# Antibody Fv variants against a Mesorhizobium TonB family protein

The target is a TonB family protein from Mesorhizobium, possibly a single domain of it. The site is mostly a helical surface of mixed hydrophobic and charged residues, bordered by loops.

Target sequence: MSAAIYACWKPPPGTAGMSLTLRFSLRRNGTLIGKPRATFSDLGTDSALNRAFVASILEALDEALPLPFSDSMGGAIAGRMLAPRFTATFERAS

Starting Fv: VH: QVQLQESGPGLVKPSETLSLTCTVSGFSGGYYFFHWVRQAPGKGLEWLGVIYSSDVTFYNTPFTSRLTISVDTSKNQFSLKLSSVTAADTAVYYCARAKGRAIEHWGQGTLVTVSS VL: EIVLTQSPDFQSVTPKEKVTITCRASQSVSTDLHWYQQKPDQSPKLLIKHASQLMSGIPSRFSGSGSGTDFTLTINSLEAEDAATYYCQQSYTTRSTFGQGTKLEIK

In silico complex, binder last:
């Protein structure tokens, strides 16, 4: 489930090491219930960069939804509180 | 299924505030990722700003001192306010919804004329 | 600010011919470049997102390519209904920008 959202996520340059947990719920058909809320964040001191980091996560969520649930997965997920963590990783040394 | 409709006065006097509302229908769920874009007569598209949530907005640099974009989620409405207008602000104003990063749904646009 | 420069500004085209429109970015936008069509007195319509992904319902004669700074929109066999102004848009940064537009007319 979270893999589809992470696949859409493009963290902004300069955000390596930042993280945020986004809390939300989905309907049976994979659409969003209500407003996503941050329940944890570990951000930097640059307000504009912090806002861009949050925006990138919201963009990834919006791009990935609705998730294409099977009937059984939709039944298992519907109405549950989900809280994936988004962590920007450092670029690999090569 | 997403439908967007701009509304507001078509004529605004110089130095006053241009105020528009975008009403959204055919969309359920939490967040709306809405842009405002304008087009002066005979000219190209000019991006004005985006709202991701009530606390996350970004404005095109020339407009940062004059532009406010806000949301009323209880009414599925988004607003644009542009202060201290001049004739250069005469344009068709579009509200639009992006899916992620690409703007997929556009309103019909509303012409706002700034004239004495 | 990322500036998008389209070429040409204007082109008059014979039906069934191939048309190529370019968009050059002042710095890399990866593949976060989108193409829009706008017919007279109409709202813009998204044709291609993320440089090359054709939107549902858009004729297959439209295609897009490129990454980084150089992007191309191609119409392989122009139809009369394709007379419009075409815009590129970058969304690599949160402050998005549009190109100046390319107007296509039918000879």
């Amino acid at each position: 489930m979270s893999a589809a959202i992470y696949a859409c996520w493009k963290p902004p340059p300069g955000t390596a090491g930042m993280s945020l947990t986004l809390r939300f719920s989905l309907r049976r058909n994979g659409t969003l219930i209500g407003k996503p809320r941050a329940t944890f964040s570990d951000l930097g001191t640059d307000s504009a960069l912090n806002r861009a980091f949050v925006a990138s996560i919201l963009e990834a969520l919006d791009e990935a939804l609705p998730l294409p649930f099977s009937d059984s997965m939709g039944g298992a997920i519907a109405g549950r509180m989900l809280a994936p963590r988004f962590t920007a990783t450092f670029e690999r040394a090569s | 299924q997403v439908q967007l409709q701009e509304s507001g006065p078509g004529l605004v006097k110089p130095s006053e505030t241009l105020s528009l509302t975008c009403t959204v229908s055919g969309f359920s769920g939490g967040y709306y990722f809405f842009h405002w874009v304008r087009q002066a007569p005979g000219k190209g598209l000019e991006w004005l700003g985006v709202i991701y949530s009530s606390d996350v907005t970004f404005y095109n640099t020339p407009f940062t001192s004059r532009l406010t974009i806000s949301v009323d989620t209880s009414k599925n409405q988004f607003s644009l306010k542009l202060s201290s207008v001049t004739a250069a602000d005469t344009a068709v104003y579009y509200c639009a919804r992006a899916k992620g990063r690409a703007i997929e749904h556009w309103g019909q646009g509303t012409l706002v004329t700034v004239s004495s | 600010e990322i500036v998008l420069t389209q070429s040409p500004d204007f082109q008059s085209v014979t039906p069934k011919e191939k048309v190529t429109i370019t968009c050059r970015a002042s710095q890399s936008v990866s593949t976060d470049l989108h193409w829009y069509q706008q017919k007279p007195d109409q709202s813009p319509k998204l044709l291609i997102k993320h440089a090359s992904q054709l939107m549902s319902g858009i004729p297959s004669r439209f295609s897009g390519s490129g990454s980084g700074t150089d992007f191309t929109l191609t119409i392989n066999s122009l139809e009369a209904e394709d007379a419009a102004t075409y815009y590129c848009q970058q969304s690599y940064t949160t402050r998005s920008t549009f190109g100046q537009g390319t107007k296509l007319e039918i000879k």

All structures here are computer models, and each effect on binding is predicted from the modelled interface rather than measured. Antibody residues are labelled VH or VL and numbered sequentially along each chain, not by an antibody scheme.

At the start, VH Phe33, VH Tyr52 and VH Phe58 lie along the target helix between Arg51 and Asp62, with VH Tyr31 beside a neighbouring loop. VH Arg97, VH Arg101 and VL Lys49 pair with target Asp62, Glu59 and Glu63, respectively. Each design is built on the best design so far and compared with it.

1. VH Tyr31→Lys is classed as strongly affinity-reducing in the prediction. The CDR-H1 tyrosine rests against target Lys35, Pro36 and Leu58, whereas the lysine variant cannot be placed reliably. A positive charge is probably unwelcome on a largely nonpolar patch with a lysine of its own. Tyrosine stays.

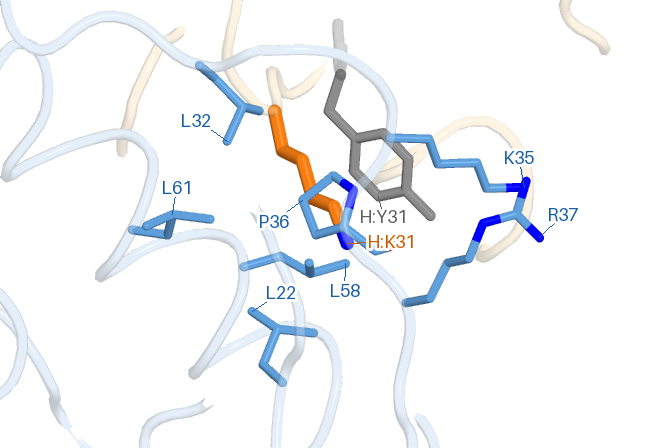
VH Tyr31→Lys overlaid on the earlier pose near target Lys35, Pro36 and Leu58, with the old side chain gray, the new one orange and target residues blue. Throughout, dashed lines are the polar contacts of just the one model drawn; the text goes by what most predictions agree on, which may be fewer bonds.

2. VH Lys99→Ala seems to hurt predicted binding badly. This CDR-H3 lysine hydrogen-bonds to the backbone of target Asp62, Glu63 and Leu65, where the helix gives way to a loop. Exposed carbonyls at a helix end suit an ammonium group, and losing that match may be why alanine yields no dependable complex. Lysine is kept.

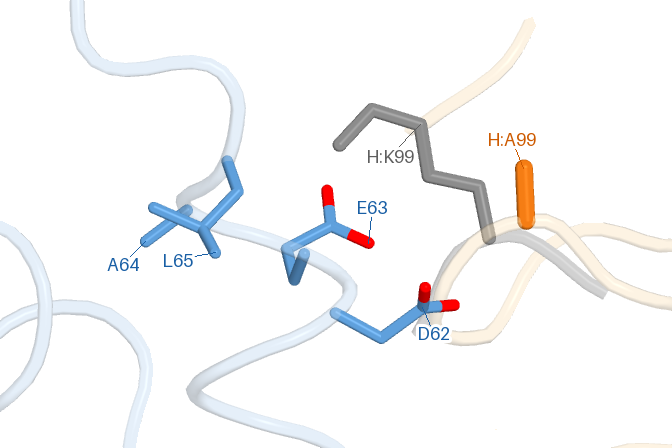
VH Lys99→Ala beside target Asp62, Glu63 and Leu65.

3. The thing to know about VH Gly100→Ala is that it leaves the predicted interaction about as strong as before. The CDR-H3 backbone still hydrogen-bonds to target Asp62, and the alanine meets target Glu63. VH Lys99 gains a salt bridge to target Asp62 but loses its bond to the Glu63 backbone, while VH Tyr31 leaves target Leu58. These shifts apparently cancel, and glycine remains.

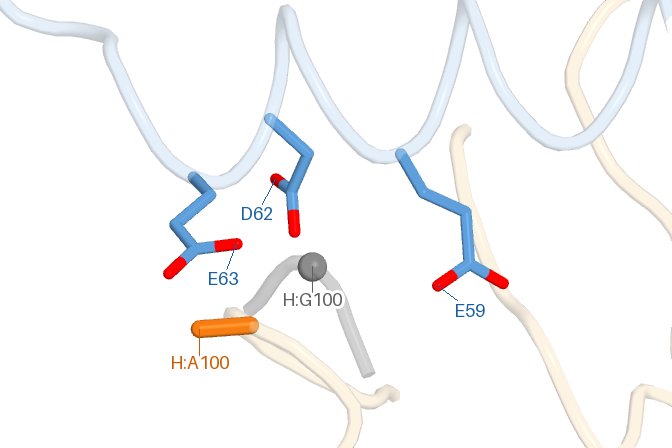
VH Gly100→Ala with target Glu59, Asp62 and Glu63.

4. With VL Asp32→Glu, affinity for the target is expected to stay put. Either acid at this CDR-L1 position lies against target Lys10 and forms a salt bridge with it. The flexible lysine presumably accommodates the extra methylene, and aspartate is retained.

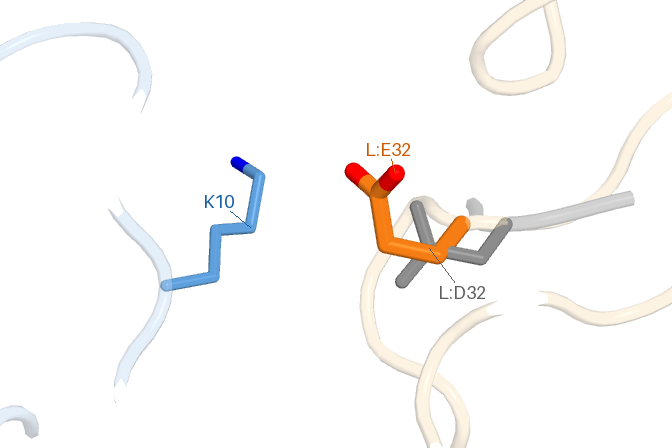
VL Asp32→Glu next to target Lys10.

5. So, VH Arg101→His versus the best design so far: the variant is predicted to bind far more weakly. The CDR-H3 arginine lies along target Glu59 and pairs with its carboxylate. Histidine is shorter and mostly neutral, so it probably cannot supply that salt bridge, and its placement on the target is uncertain. Arginine stays.

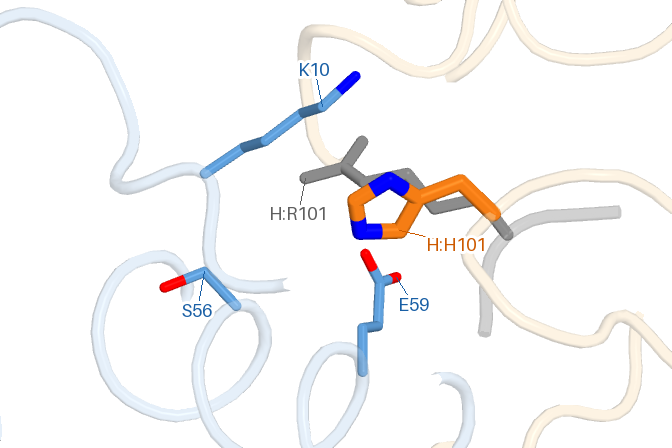
VH Arg101→His near target Lys10, Ser56 and Glu59.

6. Judged against the best design so far, the VH Tyr31→Trp variant's modelled hold is neither firmer nor looser. The indole keeps contact with target Pro36 and Leu58 and trades Lys35 for Asp62, while VL His50 comes against target Glu63. A larger aromatic seems to fit without adding much, so it is not adopted.

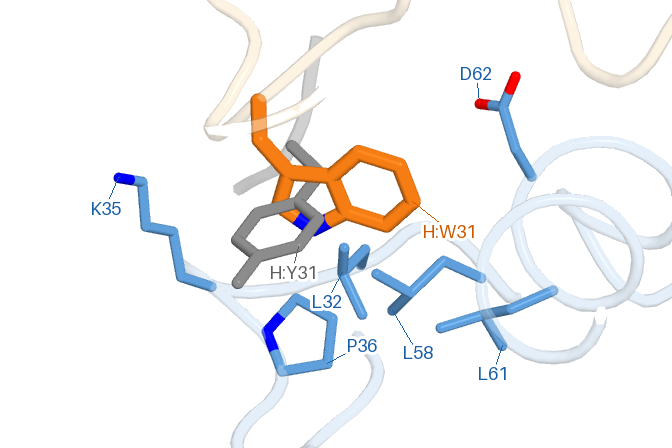
VH Tyr31→Trp among target Lys35, Pro36, Leu58 and Asp62.

7. VH Gly100→Tyr falls in the strongly affinity-reducing class, as computed. Glycine brings the backbone close enough to hydrogen-bond with target Asp62, and with tyrosine no trustworthy arrangement emerges. Since alanine is tolerated, the likely limit is space, with room for a methyl but not a ring. The starting design stands.

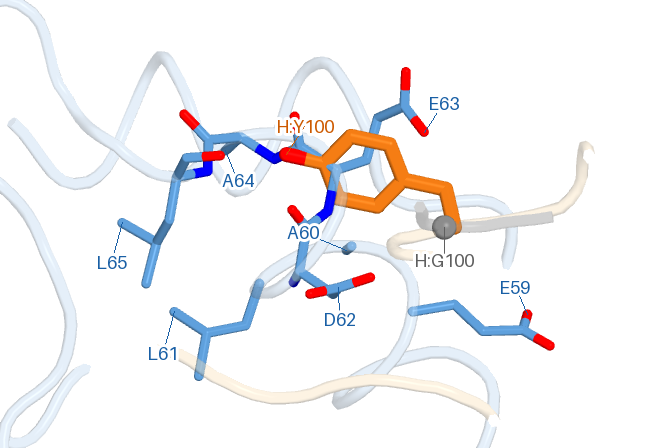
VH Gly100→Tyr overlaid on the earlier pose, along target Glu59 to Leu65.

8. VH Tyr31→Leu appears to help predicted binding a great deal. Leucine keeps target Pro36 and Leu58, gives up Lys35, and adds Leu32, Leu61 and Asp62. A compact, branched aliphatic group seems to nestle among the target's leucines better than either flat aromatic, without the charge that lysine brings. This becomes the best design so far.

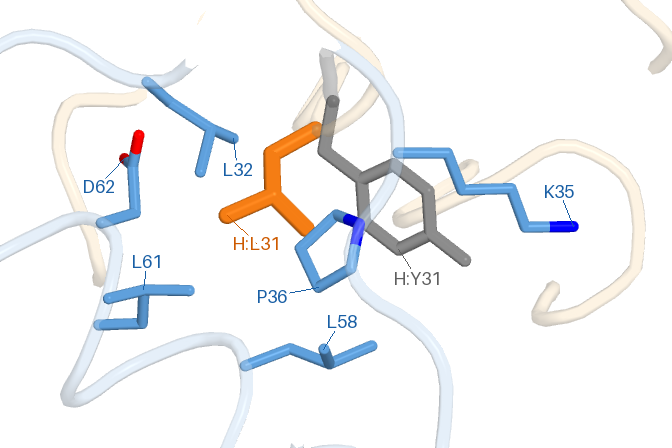
VH Tyr31→Leu among target Leu32, Pro36, Leu58 and Leu61.

9. The point about VL Lys49→His is that it weakens the predicted interaction. In the current model this framework lysine only grazes target Glu63, and histidine makes no lasting contact. So slight a contact explains little, though losing a positive charge near an acidic surface could matter. Lysine is retained.

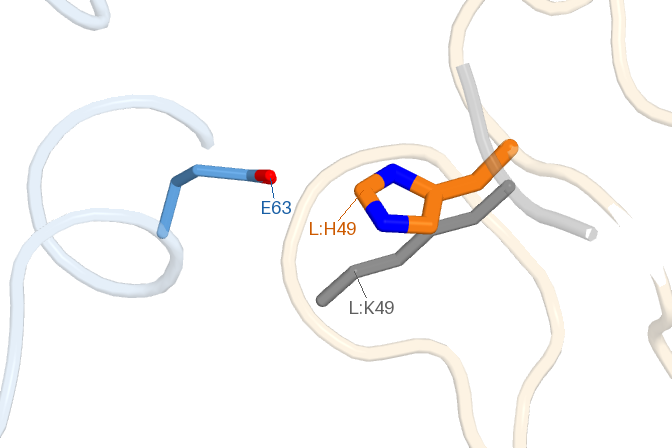
VL Lys49→His with target Glu63.

10. In the event of VH Leu31→Met, affinity is expected to decrease. Methionine meets the same target residues, Leu32, Pro36, Leu58, Leu61 and Asp62, and VH Val56 gains contact with target Arg51. The contacts therefore do not explain the drop, which may reflect the cost of ordering a more flexible chain. Leucine stays.

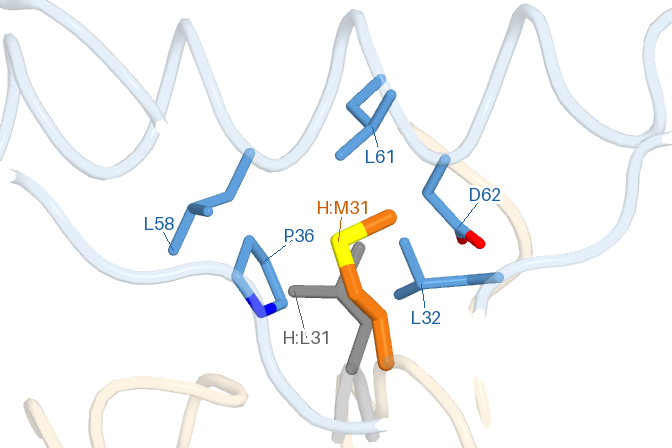
VH Leu31→Met amid target Leu32, Pro36, Leu58, Leu61 and Asp62.

11. Now VH Tyr52→Asn versus the best design so far: the variant is predicted to bind tighter. The CDR-H2 tyrosine covers target Ala55, Leu58 and Glu59 and hydrogen-bonds to the last, whereas asparagine just brushes Ala55 and Leu58. Nearby, VH Ser53 gains a backbone hydrogen bond with target Lys35, and VH Val56 meets target Arg51. Against that, VH Leu31 loses target Pro36, and VH Arg97 its salt bridge to target Asp62. The smaller residue may let the whole loop settle more favorably, and it is carried forward.

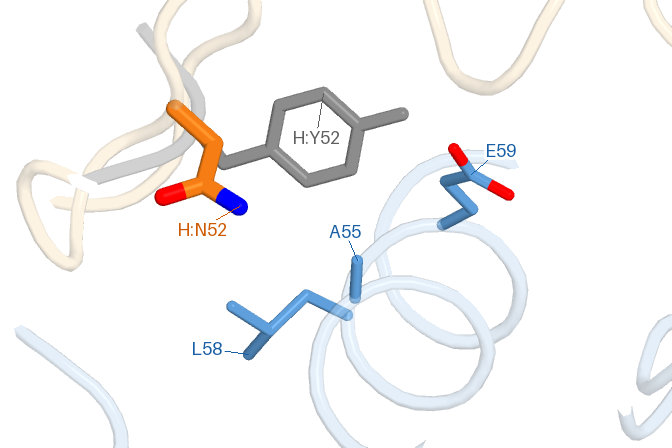
VH Tyr52→Asn facing target Ala55, Leu58 and Glu59.

12. Set against the best design so far, the VH Arg101→Trp variant's computed hold is much looser. Arginine here touches target Lys10 and Glu59 and keeps its salt bridge to the latter, while the tryptophan variant has no well-defined position. Together with histidine, this suggests that a ring of either size cannot stand in for a long, charged side chain. Arginine remains.

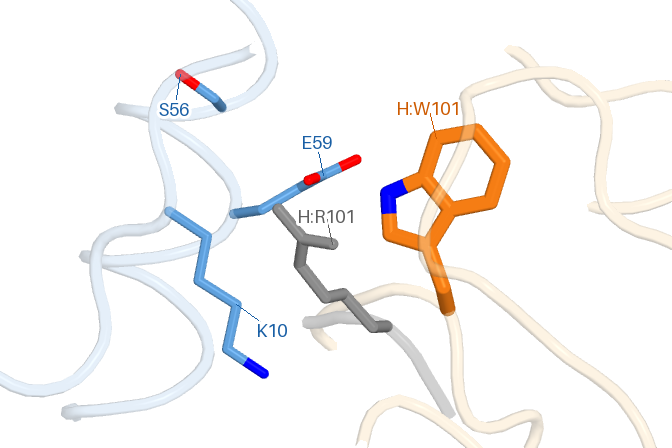
VH Arg101→Trp overlaid on the earlier pose near target Lys10, Ser56 and Glu59.

13. VH Tyr32→Arg is classified by the prediction as sharply affinity-reducing. This CDR-H1 tyrosine has no consistent target contact, but arginine puts a positive charge near target Lys35, and the VH Ser53 backbone bond to that residue disappears. Repulsion plausibly outweighs the gains elsewhere: VH Leu31 recovers target Pro36, VH Arg97 pairs again with target Asp62, and VH Arg101 adds a backbone hydrogen bond with target Glu63. Tyrosine is kept.

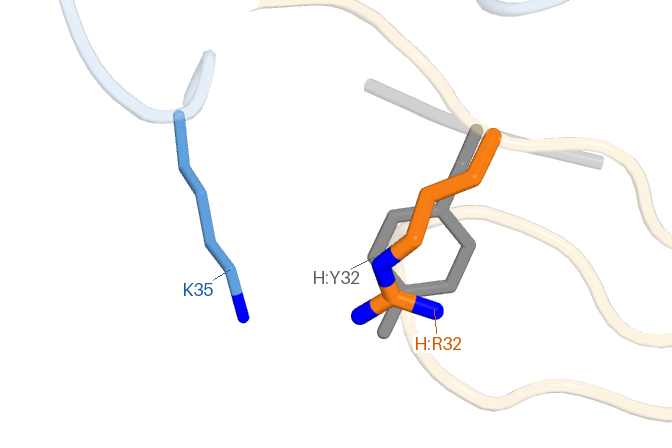
VH Tyr32→Arg beside target Lys35.

14. VH Val56→Ile seems to help modelled binding. Valine in CDR-H2 leans on target Arg51, and isoleucine keeps that contact while reaching target Val54. The extra carbon probably buries more nonpolar helix surface. This replacement joins VH Leu31 and VH Asn52 in the best design so far.

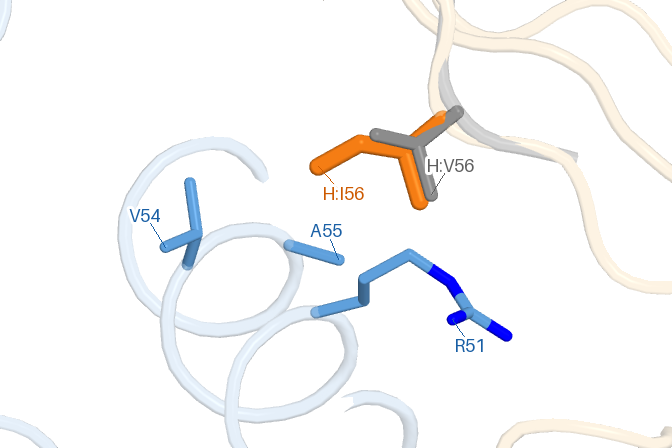
VH Val56→Ile with target Arg51, Val54 and Ala55.

15. What to know about VH Ser54→Leu is that it leaves predicted binding essentially alone. The CDR-H2 serine only skims target Leu58, whereas leucine makes full contact, as VH Asn52 now does too. The contacts do not explain the lack of benefit, though VH Leu31 and VH Phe33 may already cover that residue well enough. Serine stays.

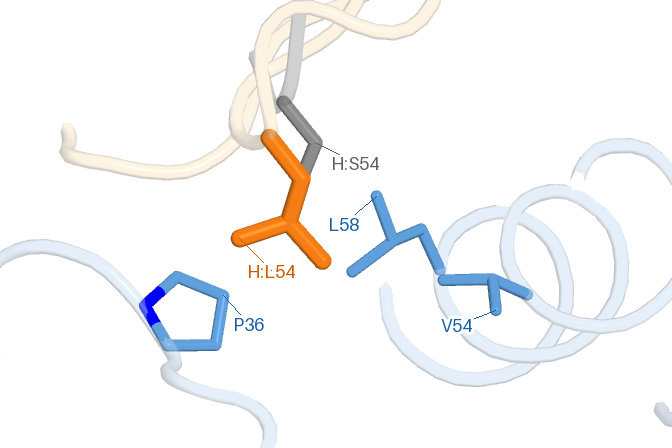
VH Ser54→Leu near target Pro36, Val54 and Leu58.

16. With VL Asp32→Glu made in this newer background, predicted affinity holds steady. Both side chains again touch target Lys10 and form the salt bridge, which suggests that the pairing is insensitive to the acid's length. Aspartate remains.

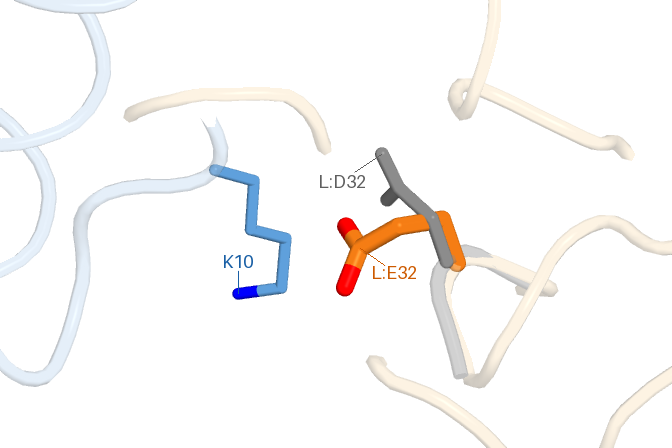
VL Asp32→Glu alongside target Lys10.

17. Then VL Tyr92→Lys versus the best design so far: the two are predicted to bind about equally. The CDR-L3 tyrosine has only a glancing contact with target Pro13, and lysine finds no stable partner. The position looks peripheral, and tyrosine is left in place.

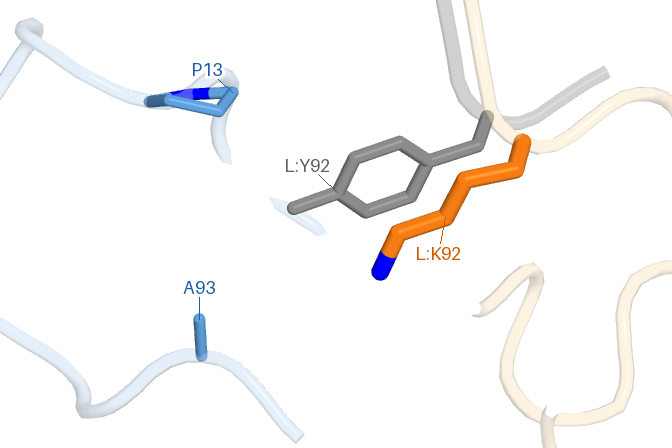
VL Tyr92→Lys near target Pro13 and Ala93.

18. Compared with the best design so far, the VL Ser30→Tyr variant's predicted grip is neither firmer nor looser. The CDR-L1 serine makes no persistent contact, and the ring just reaches target Ser94 at the end of the chain. That probably buries too little surface to matter, and serine is kept.

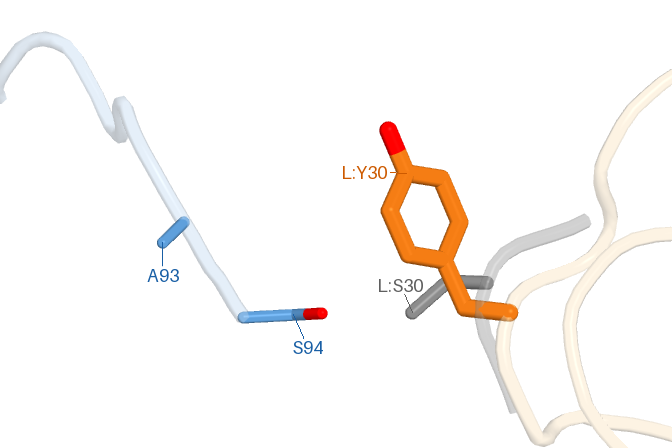
VL Ser30→Tyr near target Ala93 and Ser94.

The best design overall is design 14, carrying VH Tyr31→Leu + VH Tyr52→Asn + VH Val56→Ile. It is predicted to bind far better than the start, and its interface is modelled with confidence.

Final Fv: VH: QVQLQESGPGLVKPSETLSLTCTVSGFSGGLYFFHWVRQAPGKGLEWLGVINSSDITFYNTPFTSRLTISVDTSKNQFSLKLSSVTAADTAVYYCARAKGRAIEHWGQGTLVTVSS VL: EIVLTQSPDFQSVTPKEKVTITCRASQSVSTDLHWYQQKPDQSPKLLIKHASQLMSGIPSRFSGSGSGTDFTLTINSLEAEDAATYYCQQSYTTRSTFGQGTKLEIK

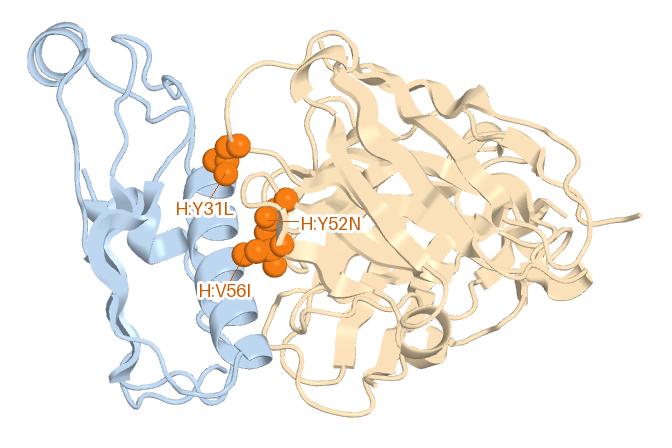
The whole final complex, with the target pale blue, the binder pale orange, and VH Leu31, Asn52 and Ile56 as orange spheres.

Against this target, the predictions favor close-fitting aliphatic side chains on the hydrophobic part of the site. Leucine does best of those tried at VH 31, facing target Leu32, Leu58 and Leu61, and isoleucine beats valine at VH 56, facing target Arg51 and Val54. At VH 52 they prefer asparagine to tyrosine, despite its lighter contact. VH Phe33, VH Phe58 and VL Thr94 also line the helix, although their preferences are untested.

On the polar part, they favor lysine at VH 99 for the backbone at the helix end, glycine or alanine at VH 100, and arginine at VH 101 for target Glu59. Lysine is preferred at VL 49, which in the final model pairs with target Glu63, and either acid serves at VL 32 opposite target Lys10. They argue against replacing those basic residues with neutral ones, placing a bulky ring at VH 100, or bringing positive charge to VH 31 or VH 32 near target Lys35.